# Side-chain replacements in a nanobody against a DUF4404 protein

The surface covered by the nanobody lay on a DUF4404 family protein from Vibrionaceae. It consisted of glutamate-rich helices and a short connecting loop, where leucines formed a nonpolar patch beside the negative charges.

Target sequence: MNQNVENAIQQVLDQIDDSPVMSVLAGVLKSQIDRQKVELEELLAAREQGLLTGDEFEVELEREKLIAEAEVLTAQIATKAEVQKAVNKAFNVLLKSVAV

Starting nanobody sequence: QVKLEESGGGSVQAGGSLRLSCAASGHTYSSGLMGWFRQVPGKEREGVARISISRGYTWYADSVRDRFTISQDNAKNTVYLQMNSLKLEDTAIYYCTLTGFWGGGSSGSETVWGQGTQVTVSS

Residues were numbered sequentially along each chain, without an antibody scheme. At the start, the binder's CDR1 lay along the target from E42 to L51, CDR2 reached across the loop and its flanking helices, and CDR3 met target E41. All structures and outcomes were computed rather than measured, with each change judged from the predicted interface. Every variant was built on, and compared with, the best design so far, called the template.

## 1. T99->V + S109->T

In the binder's CDR3, T99 only grazed target Q49, and S109 had no regular partner on the target. The pair was computed to be unfavorable. No reliable pose emerged, and the sparse original contacts did not explain the loss.

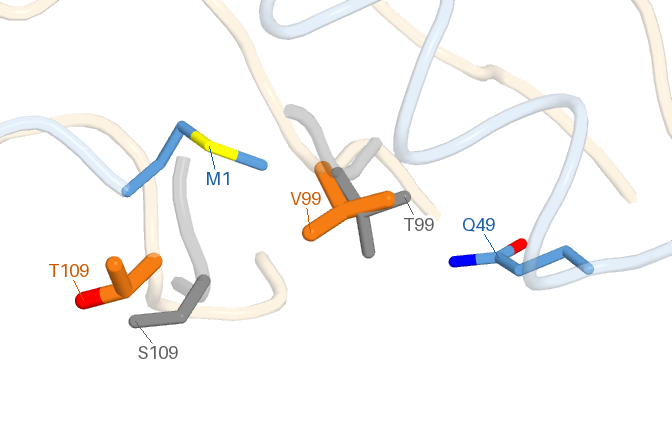
T99->V + S109->T laid onto the template's pose, with old side chains in gray, new ones in orange, and target M1 and Q49 in blue. Dashes in these pictures mark polar contacts in a single prediction; the text follows the consensus of the predictions, so the two can differ.

## 2. R50->F + S106->L

R50 in CDR2 hydrogen-bonded to target Q49 and rested against target L51, while S106 in CDR3 brushed target E41. This variant was computed to be strongly unfavorable and could not be placed with confidence. A phenylalanine side chain cannot supply arginine's hydrogen bond, which may have mattered, although the effects of the two replacements were not separated.

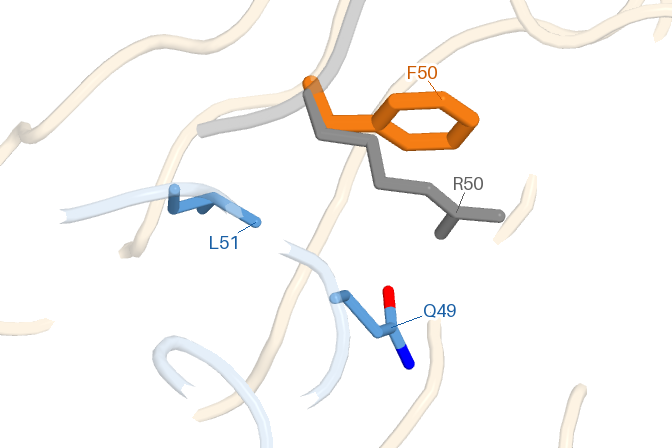
R50->F overlaid on the template's pose, beside target Q49 and L51.

## 3. T99->L

Binder T99, with its marginal contact to target Q49, was now replaced alone. Leucine was computed to be unfavorable, and the binding mode was uncertain. Like the earlier valine, it lacked a hydroxyl, so threonine's small polar side chain may have helped shape the base of CDR3.

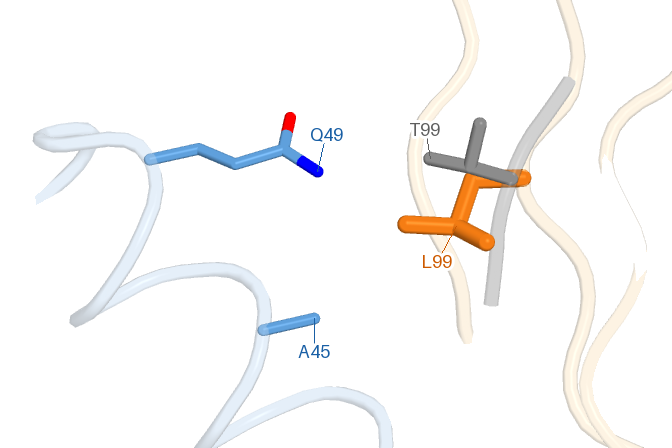
T99->L on the template's pose, near target A45 and Q49.

## 4. S31->R + T58->N

S31 in CDR1 lightly touched target V38 and E42, and T58 in CDR2 skimmed target L51. Together the replacements were computed to be unfavorable. Arginine might have seemed suited to an acidic surface, but no dependable pose showed it finding a partner, and either change could have caused the decline.

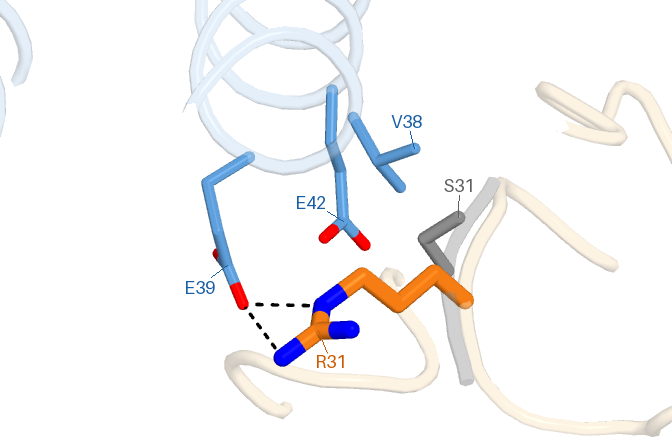
S31->R with target V38, E39 and E42.

## 5. Y57->K

Y57 in CDR2 lay against target L51, L52, E56 and E60, and hydrogen-bonded to E60. Lysine here was computed to be unfavorable, leaving the new contacts unresolved. A flexible positive side chain was probably a poor substitute for a ring that could cover the leucines while offering a hydroxyl to the glutamate.

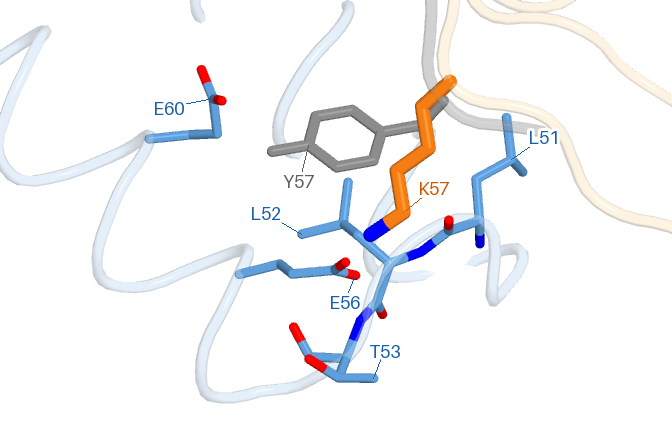
Y57->K superimposed on the template's pose, with target L51, L52, T53, E56 and E60.

## 6. R55->S

R55 in CDR2 formed salt bridges with target E39, E60 and E64 and leaned on target L43. It also hydrogen-bonded to the backbone of E39 and, through its own backbone, to target E42. The change to serine was computed to be highly unfavorable. No trustworthy complex was predicted, plausibly because a short, neutral side chain could neither reach the glutamates nor offset their charge.

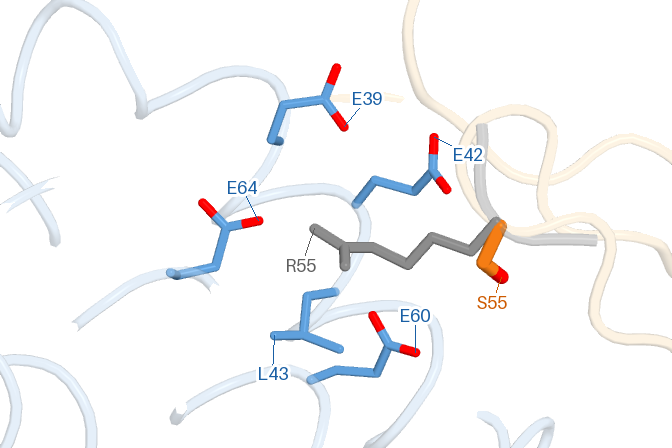
R55->S on the template's pose, among target E39, E42, L43, E60 and E64.

## 7. W59->Y

The indole of W59 in CDR2 sat against target L51. Although tyrosine kept an aromatic ring, it was computed to be unfavorable. The pose was unsettled, but the smaller, more polar ring may have covered the leucine less well.

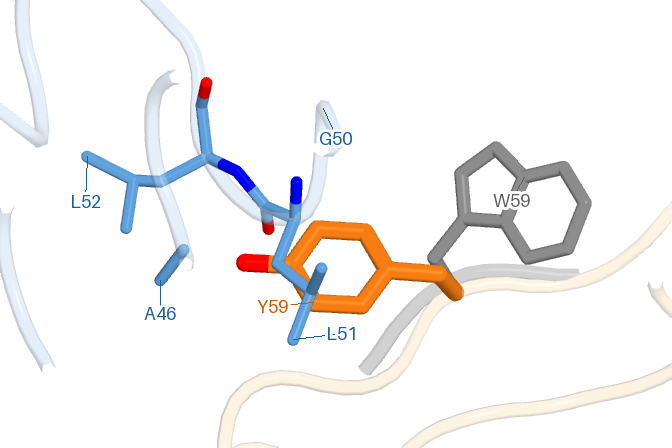
W59->Y laid onto the template's pose, by target A46, G50, L51 and L52.

## 8. S31->I + Y57->H

Binder S31 had only glancing contact with target V38 and E42, whereas binder Y57 spanned the target's loop leucines, E56 and E60. The combination was computed to be strongly unfavorable and yielded no clear pose. Histidine's shorter reach may have disrupted tyrosine's packing and its hydrogen bond to E60, though the isoleucine could also have contributed.

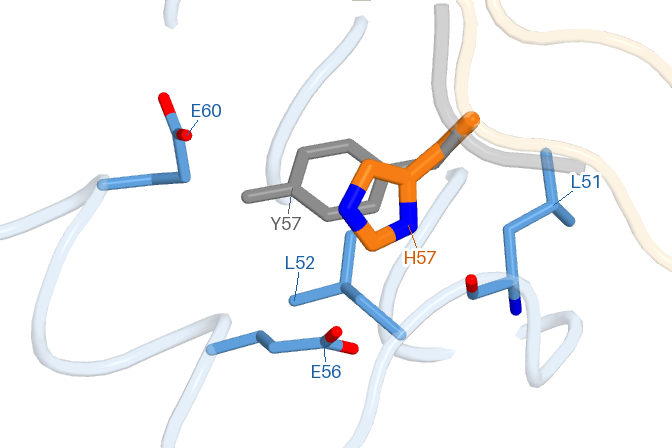
Y57->H overlaid on the template's pose, with target L51, L52, E56 and E60.

## 9. G32->R

G32 in CDR1 used its backbone to hydrogen-bond to target E42. Introducing arginine was computed to be very unfavorable, and its contacts could not be assigned. With the backbone so close to the target, there was probably little room for a long side chain, even one of complementary charge.

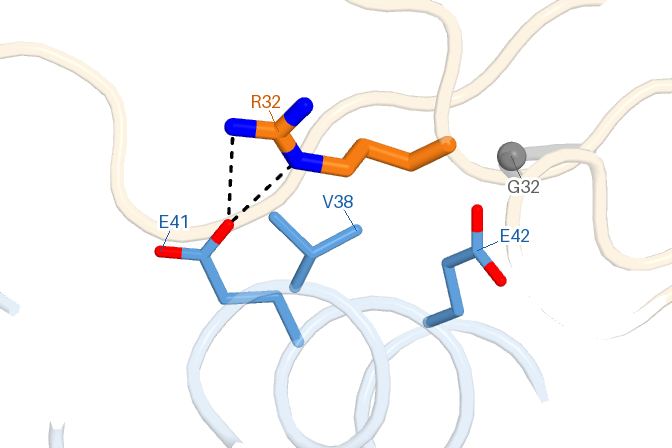
G32->R beside target V38, E41 and E42.

## 10. F101->W

F101 in CDR3 rested on target E41. Enlarging it to tryptophan was computed to be unfavorable. No well-defined pose resulted, so a poor fit of the larger ring against the helix remained only a possible explanation.

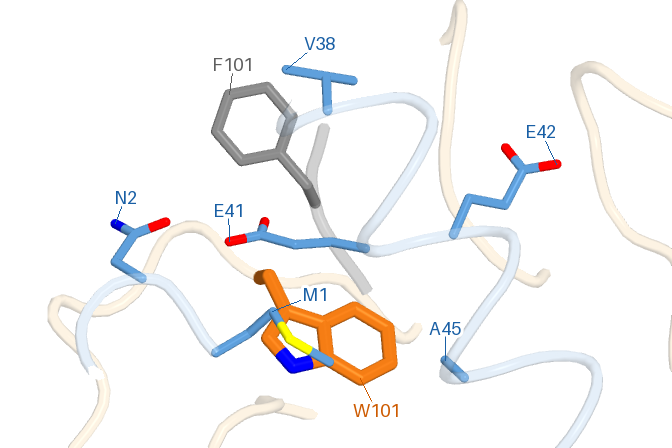
F101->W on the template's pose, near target V38, E41, E42 and A45.

## 11. Y29->F + G105->P

Neither Y29 in CDR1 nor G105 in CDR3 had a persistent contact with the target. The pair was computed to be favorable, and both replacements entered the template. Binder F29 still had no lasting contact, while binder P105 met target N2. Proline may have helped through that contact or by stiffening CDR3, but its share could not be distinguished from that of F29.

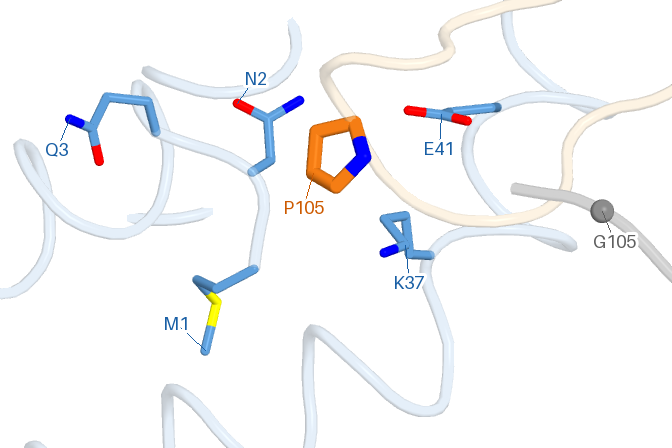
G105->P with the old binder laid onto the new pose, near target M1, N2, Q3, K37 and E41.

## 12. S52->L

In the updated template, S52 of CDR2 hydrogen-bonded to target E42. Leucine was computed to be strongly favorable and was carried forward. It nestled against target A46, L51 and L52, while binder L33 gained packing on target L51 and binder R55 on target E60. The backbones of binder I53 and S54 lost their hydrogen bonds to target E42, and S54 also lost its bond to target E39. Burying the nonpolar patch apparently outweighed these polar interactions, for which water competes.

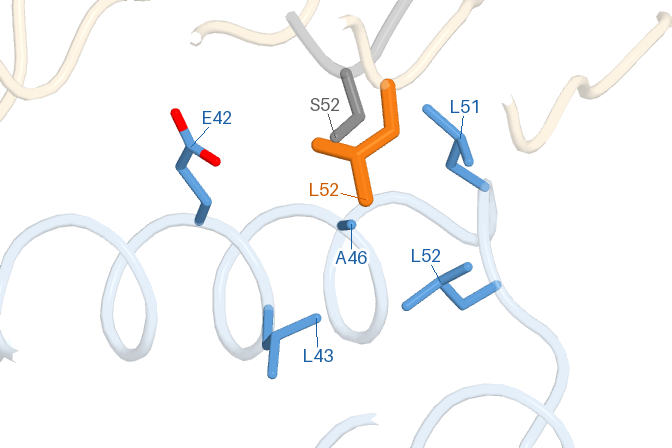
S52->L among target E42, L43, A46, L51 and L52.

## 13. R55->F + S106->E

Binder R55 now lay against target L43 and E60 and formed salt bridges with E60 and E64, though it was close to the like charge of target R63. Binder S106 had no consistent contact. The variant was computed to be highly unfavorable, with no reliable placement. Removing the salt bridges was the likely cause, in keeping with R55->S, and adding a glutamate against an acidic target may have compounded it.

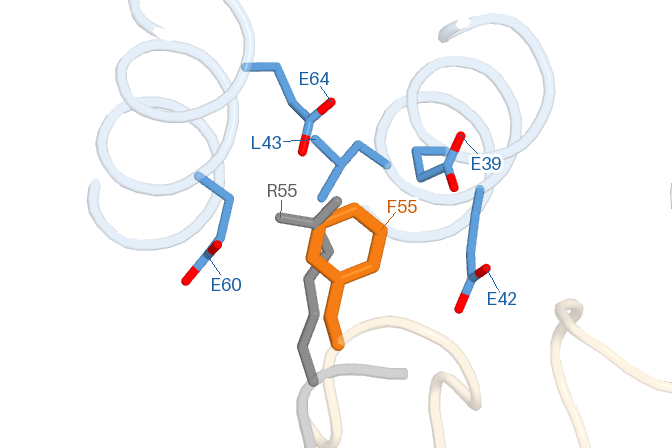
R55->F with target E39, E42, L43, E60 and E64.

## 14. L33->I

L33 in CDR1 touched target E42, A45, A46 and L51. Its isomer isoleucine was computed to be favorable and joined the template. I33 retained only target A45 and L51, and binder L52 lost its packing on target L51 and L52. These reduced contacts did not explain the gain, although branching nearer the backbone may have steadied the local conformation.

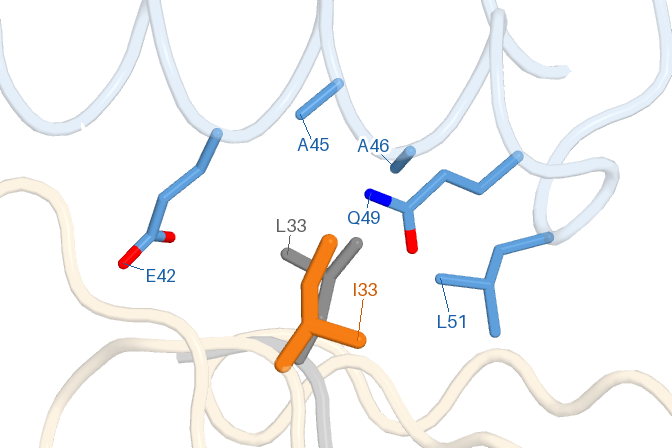
L33->I beside target E42, A45, A46, Q49 and L51.

## 15. R50->K

Binder R50 hydrogen-bonded to the backbone of target Q49 and lay along target L51. Lysine was computed to be about neutral, so the template kept arginine. K50 also hydrogen-bonded to Q49 and touched L51, while binder L52 lost contact with target A46. A long side chain ending in a hydrogen-bond donor seemed sufficient here.

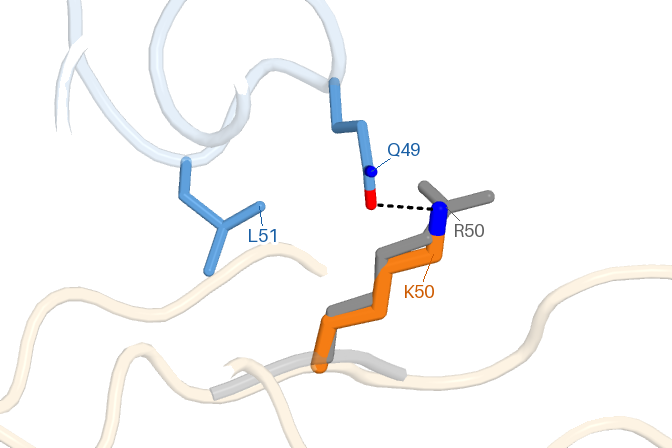
R50->K with target Q49 and L51.

## 16. R55->I + Y57->W

Binder R55 paired with target E60 and E64 and contacted target L43. Nearby, binder Y57 covered target L51, L52, E56 and E60, with a hydrogen bond to E60. Replacing both was computed to be strongly unfavorable, and the pose became uncertain. As in the other variants lacking R55, lost charge pairing was a plausible cause, though tryptophan's part was not isolated.

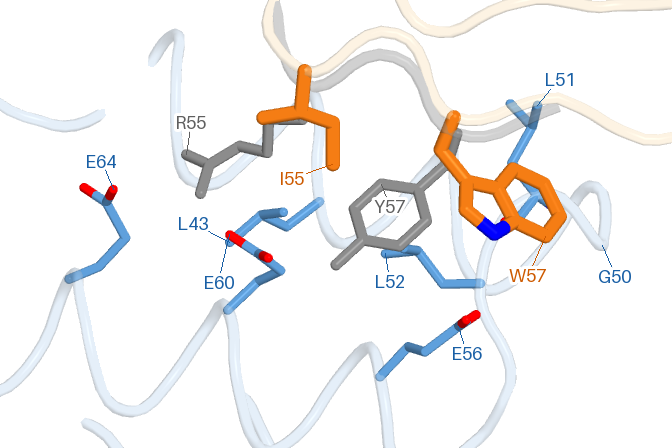
R55->I + Y57->W laid onto the template's pose, with target L43, L51, L52, E56, E60 and E64.

## 17. Y57->W + F101->R

Binder Y57 joined the target's loop leucines to E56 and E60, while binder F101 now spread over target V38, E41, E42 and A45. This pair was computed to be unfavorable. W57 contacted target L43, A46, L51, L52 and E60 but lacked the hydrogen bond to E60, and R101 found no stable partner.

Binder R55 gained a salt bridge to target E39, and binder I33 shifted from target L51 to Q49. Binder G32 lost its bond to target E42, and binder L52 its contact with target A46. The lost packing and hydrogen bonds probably outweighed the gains, but neither replacement could be blamed alone.

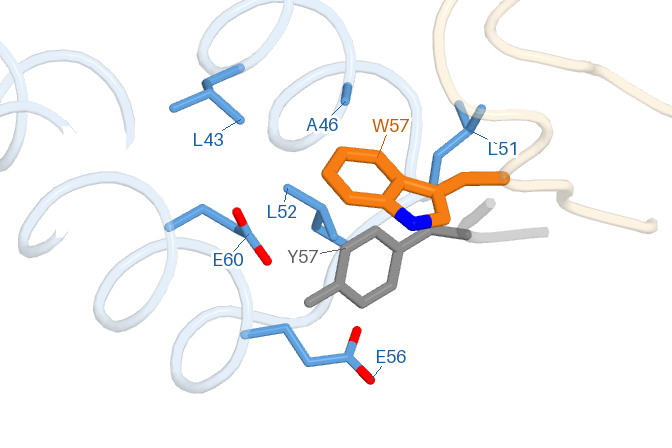
Y57->W among target L43, A46, L51, L52, E56 and E60.

## The best design and what the target favored

The best design carried Y29->F + L33->I + S52->L + G105->P. It was computed to be far more favorable than the start, and its interface was predicted with moderate confidence.

Final sequence: QVKLEESGGGSVQAGGSLRLSCAASGHTFSSGIMGWFRQVPGKEREGVARILISRGYTWYADSVRDRFTISQDNAKNTVYLQMNSLKLEDTAIYYCTLTGFWGGPSSGSETVWGQGTQVTVSS

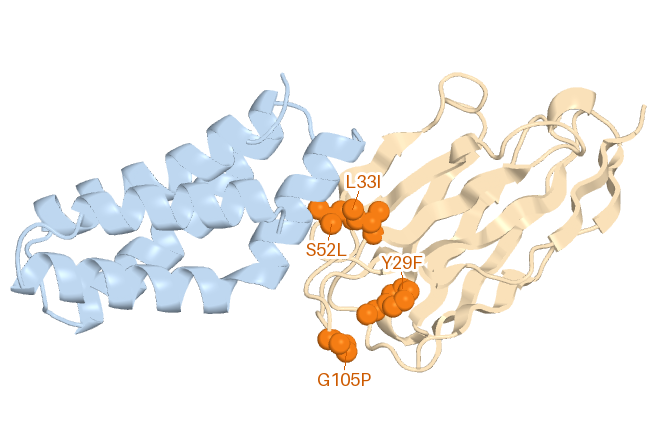
The whole final complex, with the target in pale blue, the binder in pale orange, and side chains that differ from the start as orange spheres.

The predictions favored a binder that combined nonpolar cover around target A45, A46 and L51 with a well-placed positive charge at target E60 and E64. CDR2 carried most of this interface, with leucine at 52, arginine at 55 for the salt bridges, tyrosine at 57 for both packing and hydrogen bonding, and tryptophan at 59 over the target loop. Either arginine or lysine served at binder position 50, and binder S54, never varied, hydrogen-bonded to target E42. Elsewhere on the binder, the preferred residues were glycine at 32 for a close backbone approach, isoleucine at 33, and phenylalanine at 101 against the helix. Binder F29 and P105 were supported only as a pair.

The predictions argued against removing binder R55, crowding position 32, putting leucine at 99, or exchanging the interface aromatics for the alternatives tried. Positive charge alone did not appear to be enough for this acidic surface, since every variant that placed it at a new binder position (31, 32, 57 or 101) was computed to be unfavorable.